# Mutating a nanobody against an anti-sigma factor antagonist

The target was an anti-sigma factor antagonist from *Umezawaea*: MRTVPGQDFDAERPRLRVHHRVQDGAVVVEAAGDVDMNTAADLEERLATALASDTPVVADLTGVTFLDSSGLSTLVRCHERGLRAGGSLRLVVATRAVSQPLRLTALDGLLDVYPTLEAALAA

The starting nanobody, numbered sequentially along its chain: QVQLQESGGGLVQAGGSLRLSCVASGRTEDLLSMVWFRQAPGKERKFVAAIFLGITTYAESVKGRFTISRDNAKNTVHLQMNSLKPEDTAVYYCHSYSFFSDEEYWGKGTQVTVSS

All structures and outcomes here were computed, and none has been tested by experiment.

## L32G + D102Y

In the starting binder, L32 of CDR1 rested against target S69, while D102 of CDR3 had no steady partner. Changing them to glycine and tyrosine decreased predicted affinity, so the starting sequence remained the working design. The variant could not be placed reliably on the target. Glycine may have loosened CDR1, though either mutation could be responsible.

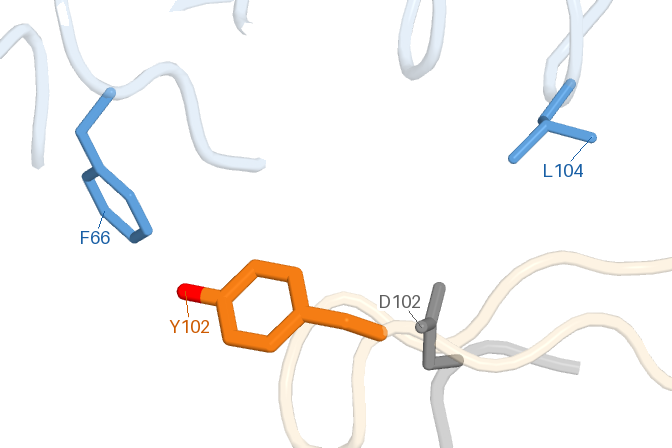
Binder D102Y near target F66 and L104, with the old side chain in gray, the new one in orange and target residues in blue. Dashes in these pictures mark polar contacts in a single prediction; some don't hold up in repeat predictions, and the text doesn't count them.

## S33K + F52L

Binder S33 touched target T105, and F52 in CDR2 lay across a mostly hydrophobic patch formed by target L72, S73, V76 and L107. With lysine and leucine in their places, predicted affinity decreased sharply, and the pair was dropped. No dependable complex emerged. Leucine probably covered less of the patch, and a long, charged lysine may not have fitted where serine had.

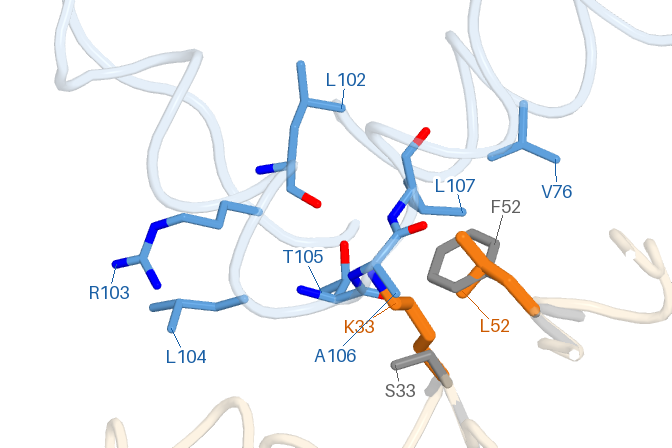
Binder S33K and F52L, overlaid on the earlier pose near target V76, T105 and L107.

## S33N + T56F

This variant put asparagine at binder S33, beside target T105, and phenylalanine at T56, a CDR2 residue with no consistent contact. Predicted affinity decreased, and neither was kept. The binding mode was again uncertain. Even modest growth at position 33 may be awkward, although the exposed phenylalanine could also have mattered.

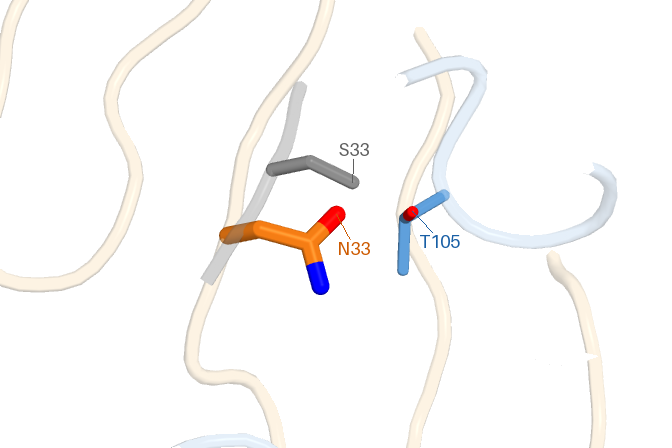
Binder S33N beside target T105.

## L32H + Y97K

Histidine replaced binder L32, next to target S69, and lysine replaced Y97, the CDR3 ring lying against target L104. A large decrease in predicted affinity followed, leaving the working design unchanged. There was no trustworthy pose to inspect, but a charged lysine would be a poor substitute for an aromatic face against leucine.

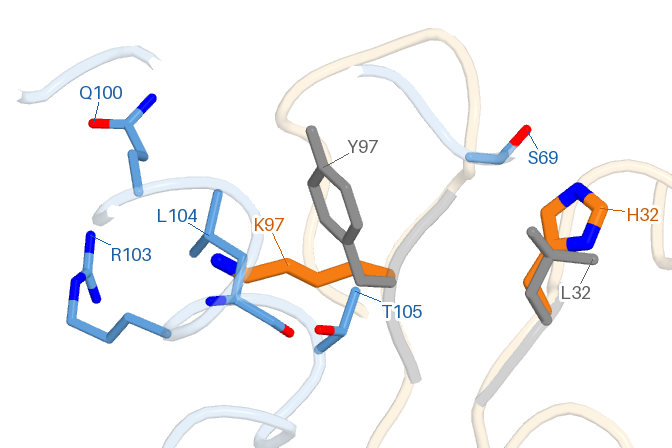
Binder L32H and Y97K, overlaid on the earlier pose near target S69, Q100 and L104.

## I55V + T57N

Both mutations fell in CDR2, where I55 touched target V76 and E80, and T57 touched target L110. Predicted affinity increased greatly, and this became the working design.

The smaller V55 kept both of isoleucine's partners and also reached target L110. N57 stayed against that leucine and added a hydrogen bond to the backbone of target G109. An amide suits exposed main chain, and the shorter neighbor may have let the loop settle closer, but their contributions were not separated.

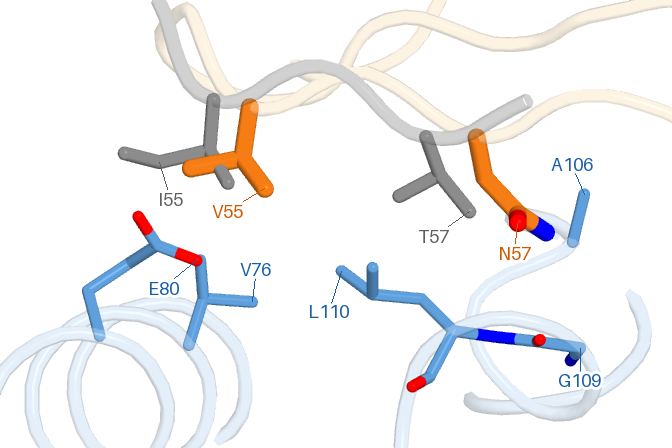
Binder I55V and T57N with target V76, E80, G109 and L110.

## F99A + F100R

In CDR3, F99 spanned target D68, S69, L72, P101 and T105, whereas F100 had no stable contact. Swapping them for alanine and arginine decreased predicted affinity, and the variant was set aside.

A99 retained only target D68, with which R100 formed a salt bridge. Binder Y97 gained target P101, but F52 lost target T105. In this background, the new ion pair apparently did not repay the loss of a broadly packed ring.

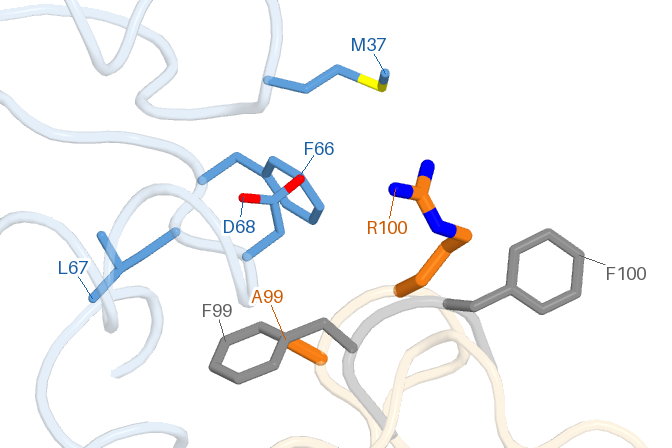
Binder F99A and F100R near target F66, L67 and D68, with the old binder overlaid on the new pose.

## L53D + F99A

Here the removal of binder F99's ring, with its contacts around target L72 and P101, was paired with aspartate at L53, a CDR2 residue resting on target S73. Predicted affinity decreased, so the working design stood.

D53 hydrogen-bonded to target S73 and made a salt bridge with target R77, while A99 touched only target F66. Binder L32 took up the ring's former partners L72, P101 and T105, but binder F52 and V55 lost target T105 and E80, respectively. The aspartate looked well matched, making the missing ring the likelier cost.

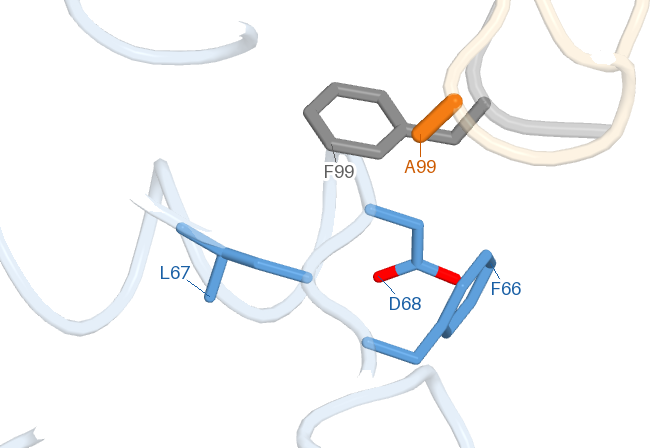
Binder F99A near target F66, L67 and D68, with the old binder overlaid on the new pose.

## L32D + M34R + L53D

Aspartates replaced binder L32 and L53, which sat against target S69 and S73, and arginine replaced M34, a CDR1 residue without a steady target partner. This time predicted affinity increased, and all three were carried forward.

D53 again bonded to target S73 and R77. D32 only grazed target S69, and R34 stayed out of the interface. Binder F52 gained target S69, while V55 lost target L110. Matching an acid to a hydroxyl and an arginine is the most visible explanation, though D53 was never tested alone.

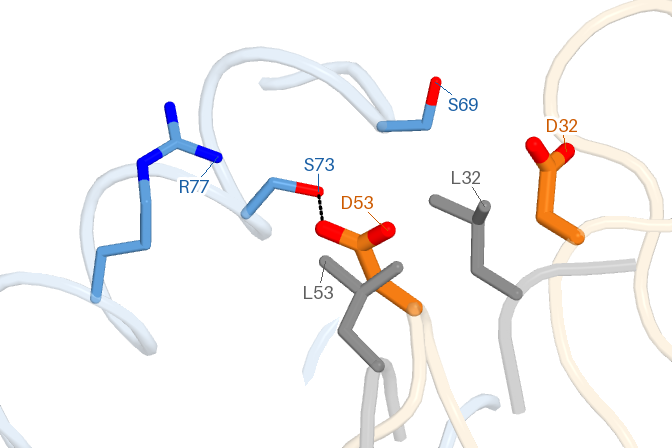
Binder L32D and L53D with target S69, S73 and R77.

## D32Y + S33R + F99Y

Binder D32, brushing target S69, became tyrosine, and S33, against target T105, became arginine. F99, lying between target L72 and P101, gained a hydroxyl. Predicted affinity decreased steeply, and the variant was discarded. No reliable arrangement was found. Three enlargements in one region may have crowded it, in keeping with the earlier trouble at position 33.

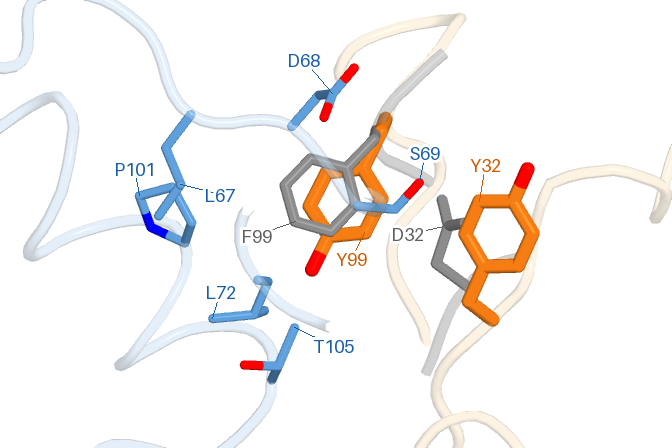
Binder D32Y and F99Y, overlaid on the earlier pose near target D68, S69, L72 and P101.

## F99A + F100R in a new background

This pair returned on a binder now carrying D32, R34 and D53. As before, F99 covered target D68, S69, L72, P101 and T105, and F100 had no steady partner. Predicted affinity increased markedly, giving a new working design.

The nanobody shifted on the target. A99 lay against target F66 and D68, and R100 merely skimmed F66, without the earlier salt bridge. Binder D32 now hydrogen-bonded to the backbone of target S69 and pressed against target D68, despite their like charges. Binder S33, V35 and F52 gave up packing against target T105, A106 and S69, respectively.

Removing the ring may have made room for a pose that aspartate at 32 could anchor and leucine could not. Whatever the mechanism, the same pair had opposite effects in two backgrounds.

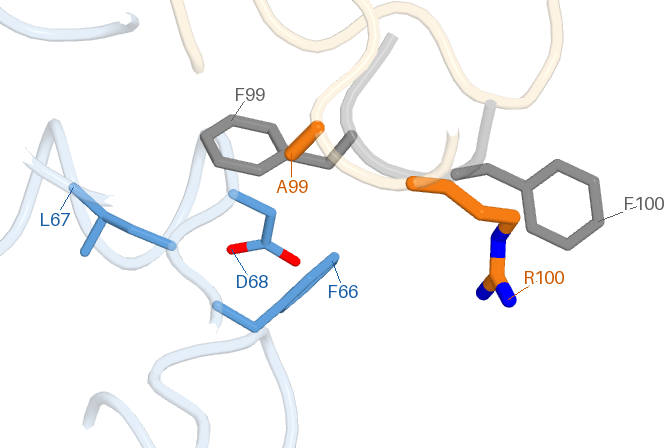
Binder F99A and F100R beside target F66, L67 and D68, with the old binder overlaid on the new pose.

## Y97H + A99W

Binder Y97 now lay along target Q100, P101 and L104, with A99 against target F66 and D68. Introducing histidine and tryptophan brought a large decrease in predicted affinity, and both were rejected.

H97 reached only target L104, and W99 found no partners beyond alanine's. Binder D32 lost its backbone hydrogen bond, and F52 lost target V76. The smaller ring probably covered too little, while tryptophan may have pushed the binder out of its new seat.

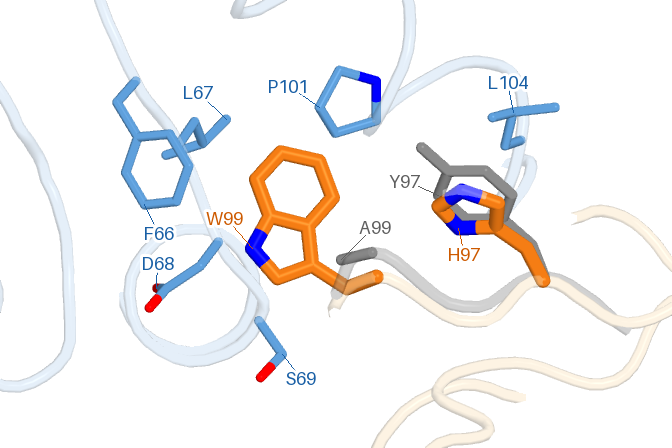
Binder Y97H and A99W near target F66, D68, P101 and L104, with the old binder overlaid on the new pose.

## F52Y + N57F

In the working design, F52 contacted target L72, S73, V76, T105 and L107. Binder N57 touched target L107 and hydrogen-bonded to the backbone of target T105 and A106. With tyrosine and phenylalanine there, predicted affinity decreased substantially, so neither was retained.

The pose moved. Y52 bonded to the backbone of target T105 but left L72 and S73, while F57 spread over target V76, H79, L107, L110 and L111. That extra hydrophobic contact apparently could not make up for losing asparagine's hydrogen bonds and displacing the ring at 52.

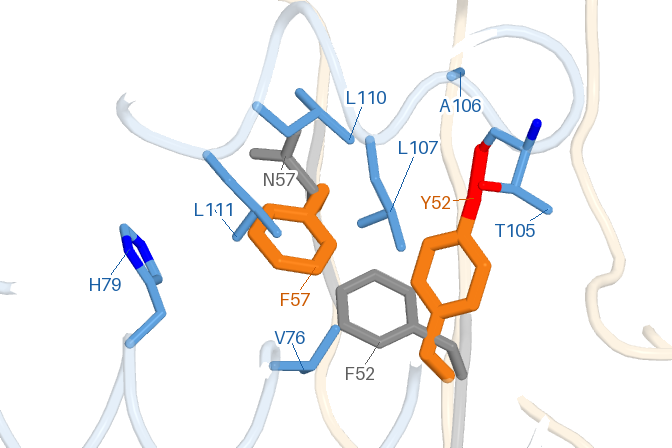
Binder F52Y and N57F near target V76, H79, T105 and L110, with the old binder overlaid on the new pose.

## A50G + F52Q

Binder A50, touching target T105, became glycine, and F52, on the patch around target L72 and V76, became glutamine. Predicted affinity decreased, and the working design stayed.

G50 made no lasting contact, although binder V35 picked up target T105. Q52 kept target L72, T105 and L107 but lost S73 and V76. A flexible, polar side chain was probably a poorer cover for this greasy surface.

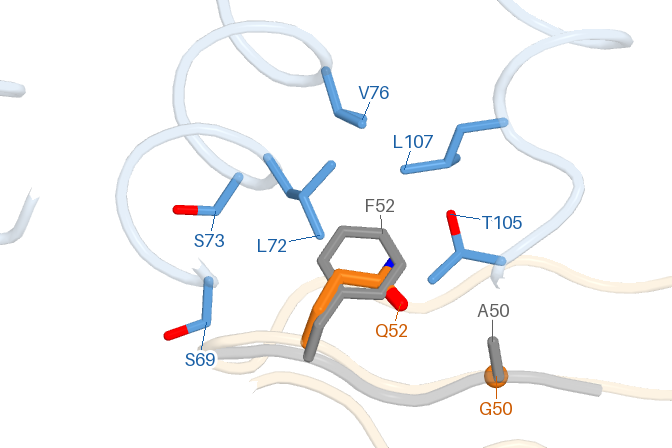
Binder A50G and F52Q with target L72, S73, V76, T105 and L107.

## D32E + R100Y

Glutamate lengthened binder D32, which sat against target D68 and bonded to the S69 backbone. Tyrosine replaced binder R100, which only skimmed target F66. The decrease in predicted affinity was large, and the pair went no further.

E32 still touched target S69 but lost the hydrogen bond, and Y100 found no steady partner. Binder F47 and A50 left target T105, though S33 regained it and binder D102 bonded to target Q100. Since the charge at 32 was preserved, side-chain length may matter there, but the arginine's loss could also have contributed.

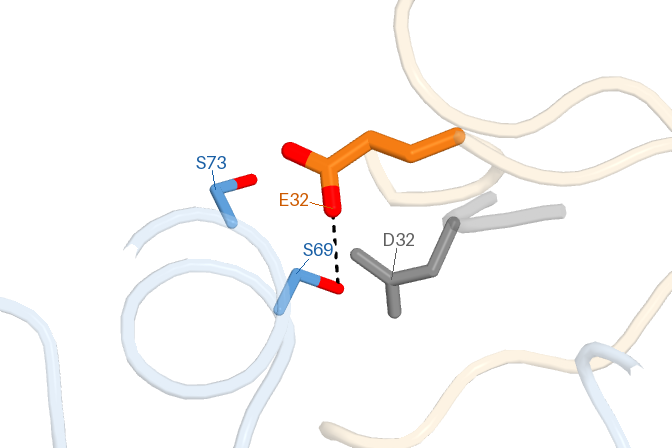
Binder D32E near target S69 and S73, with the old binder overlaid on the new pose.

## F52Y + N57S + A99V

Tyrosine again replaced binder F52 on the target's L72 and V76 patch. Serine replaced N57, bonded to the target's T105 and A106 backbone, and valine replaced A99, beside target F66 and D68. Predicted affinity decreased heavily, and the variant was abandoned.

In a shifted pose, Y52 lost target S73, S57 touched only target L110, and V99 kept only target D68. Binder D32 still bonded to target S69, but no longer to its backbone. Serine was probably too short to stand in for asparagine, though both N57 replacements so far came with F52Y, so the blame cannot be divided.

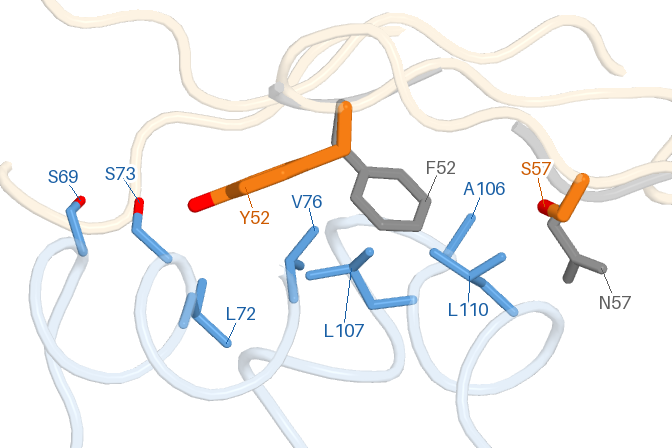
Binder F52Y and N57S near target L72, V76, L107 and L110, with the old binder overlaid on the new pose.

## S33L + A50Q

Two small binder residues near target T105 were enlarged: S33, which only brushed it, and A50, which lay against it. Predicted affinity decreased sharply, and neither change was adopted. The complex could not be modelled with confidence. The likely reading is that the target's T105 approaches too closely to leave room for larger side chains.

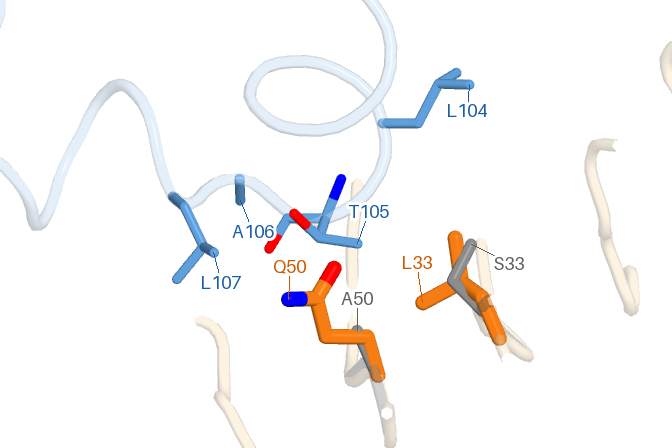
Binder S33L and A50Q, overlaid on the earlier pose near target L104, T105 and A106.

## D53S + Y97T + R100Y

Binder D53 touched target S69 and hydrogen-bonded to S73, Y97 covered target Q100, P101 and L104, and R100 grazed target F66. Serine, threonine and tyrosine at these positions greatly decreased predicted affinity, and the working design was kept.

S53 still bonded to target S73, through a backbone hydrogen bond, but T97 scarcely reached target L104 and Y100 had no stable contact. Binder A99 lost both its partners, and F52 lost target V76. CDR3 seems to have lost much of its hold, plausibly for want of the ring at 97.

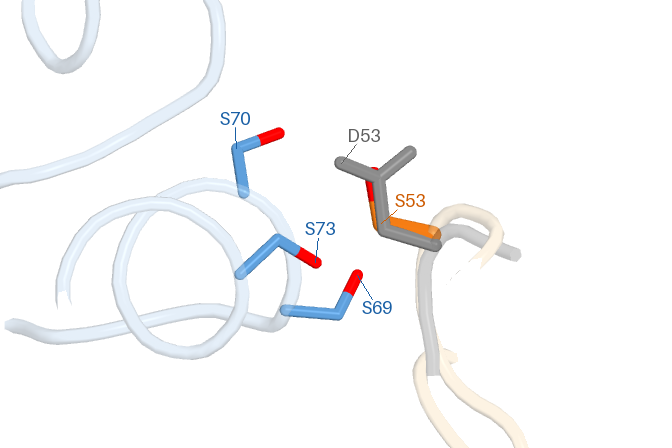
Binder D53S with target S69, S70 and S73.

## N57D + Y97K

Aspartate replaced binder N57, the partner of the target's T105 and A106 backbone, and lysine replaced Y97 along target Q100, P101 and L104. Predicted affinity again decreased by a wide margin, and the variant was dropped. No credible pose remained. Aspartate has asparagine's shape but cannot donate hydrogen bonds to backbone carbonyls, and lysine lacks tyrosine's flat face, so either could have been costly.

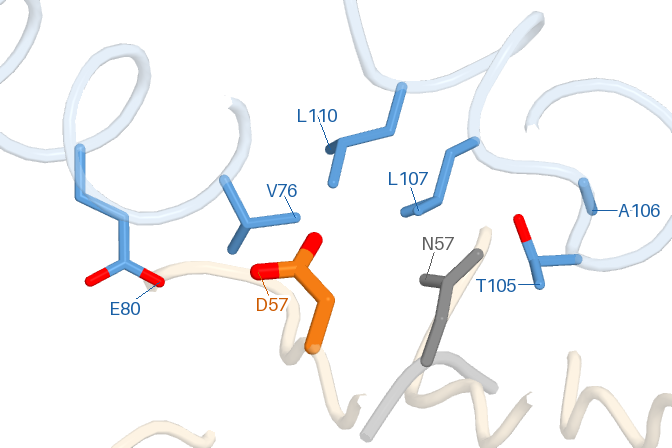
Binder N57D near target T105, A106 and L107.

## The final design

The best design carried L32D + M34R + L53D + I55V + T57N + F99A + F100R. Its predicted affinity was far higher than the starting nanobody's, and its interface was modelled with confidence.

Its sequence: QVQLQESGGGLVQAGGSLRLSCVASGRTEDLDSRVWFRQAPGKERKFVAAIFDGVTNYAESVKGRFTISRDNAKNTVHLQMNSLKPEDTAVYYCHSYSARSDEEYWGKGTQVTVSS

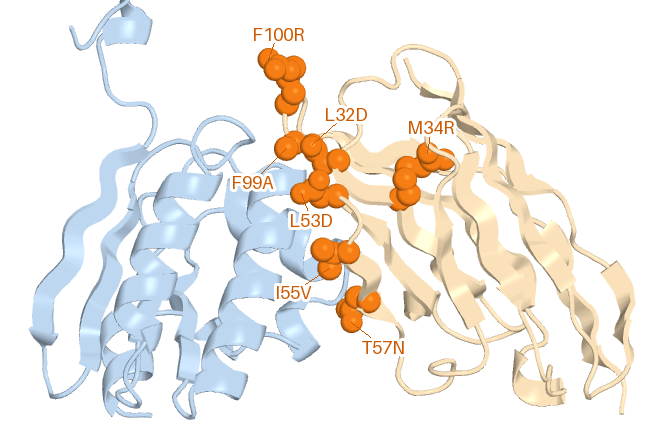
The final complex, with the target in pale blue, the binder in pale orange and side chains that differ from the start as orange spheres.

## What the predictions favor

The predictions favor two aromatic anchors on the binder: phenylalanine at 52, across target L72, V76 and L107, and tyrosine at 97, along target Q100, P101 and L104. Every variant replacing either lost predicted affinity, though always in company with other mutations.

Around those rings, short polar side chains were preferred: aspartate at binder 32 for the backbone of target S69, aspartate at 53 for target S73, and asparagine at 57 for the backbone of target T105 and A106. Binder V55 added compact packing on target V76, framework F47 covered target T105 and A106, and binder D102 paired with target R96.

Alanine at binder 99, together with R100, was favored only once D32, R34 and D53 were present, and contacts alone do not explain what either arginine contributed. The predictions argue against enlarging binder 33 or 50, restoring bulk at 99 in the final pose, or trading the backbone hydrogen bonds at 57 for more hydrophobic surface.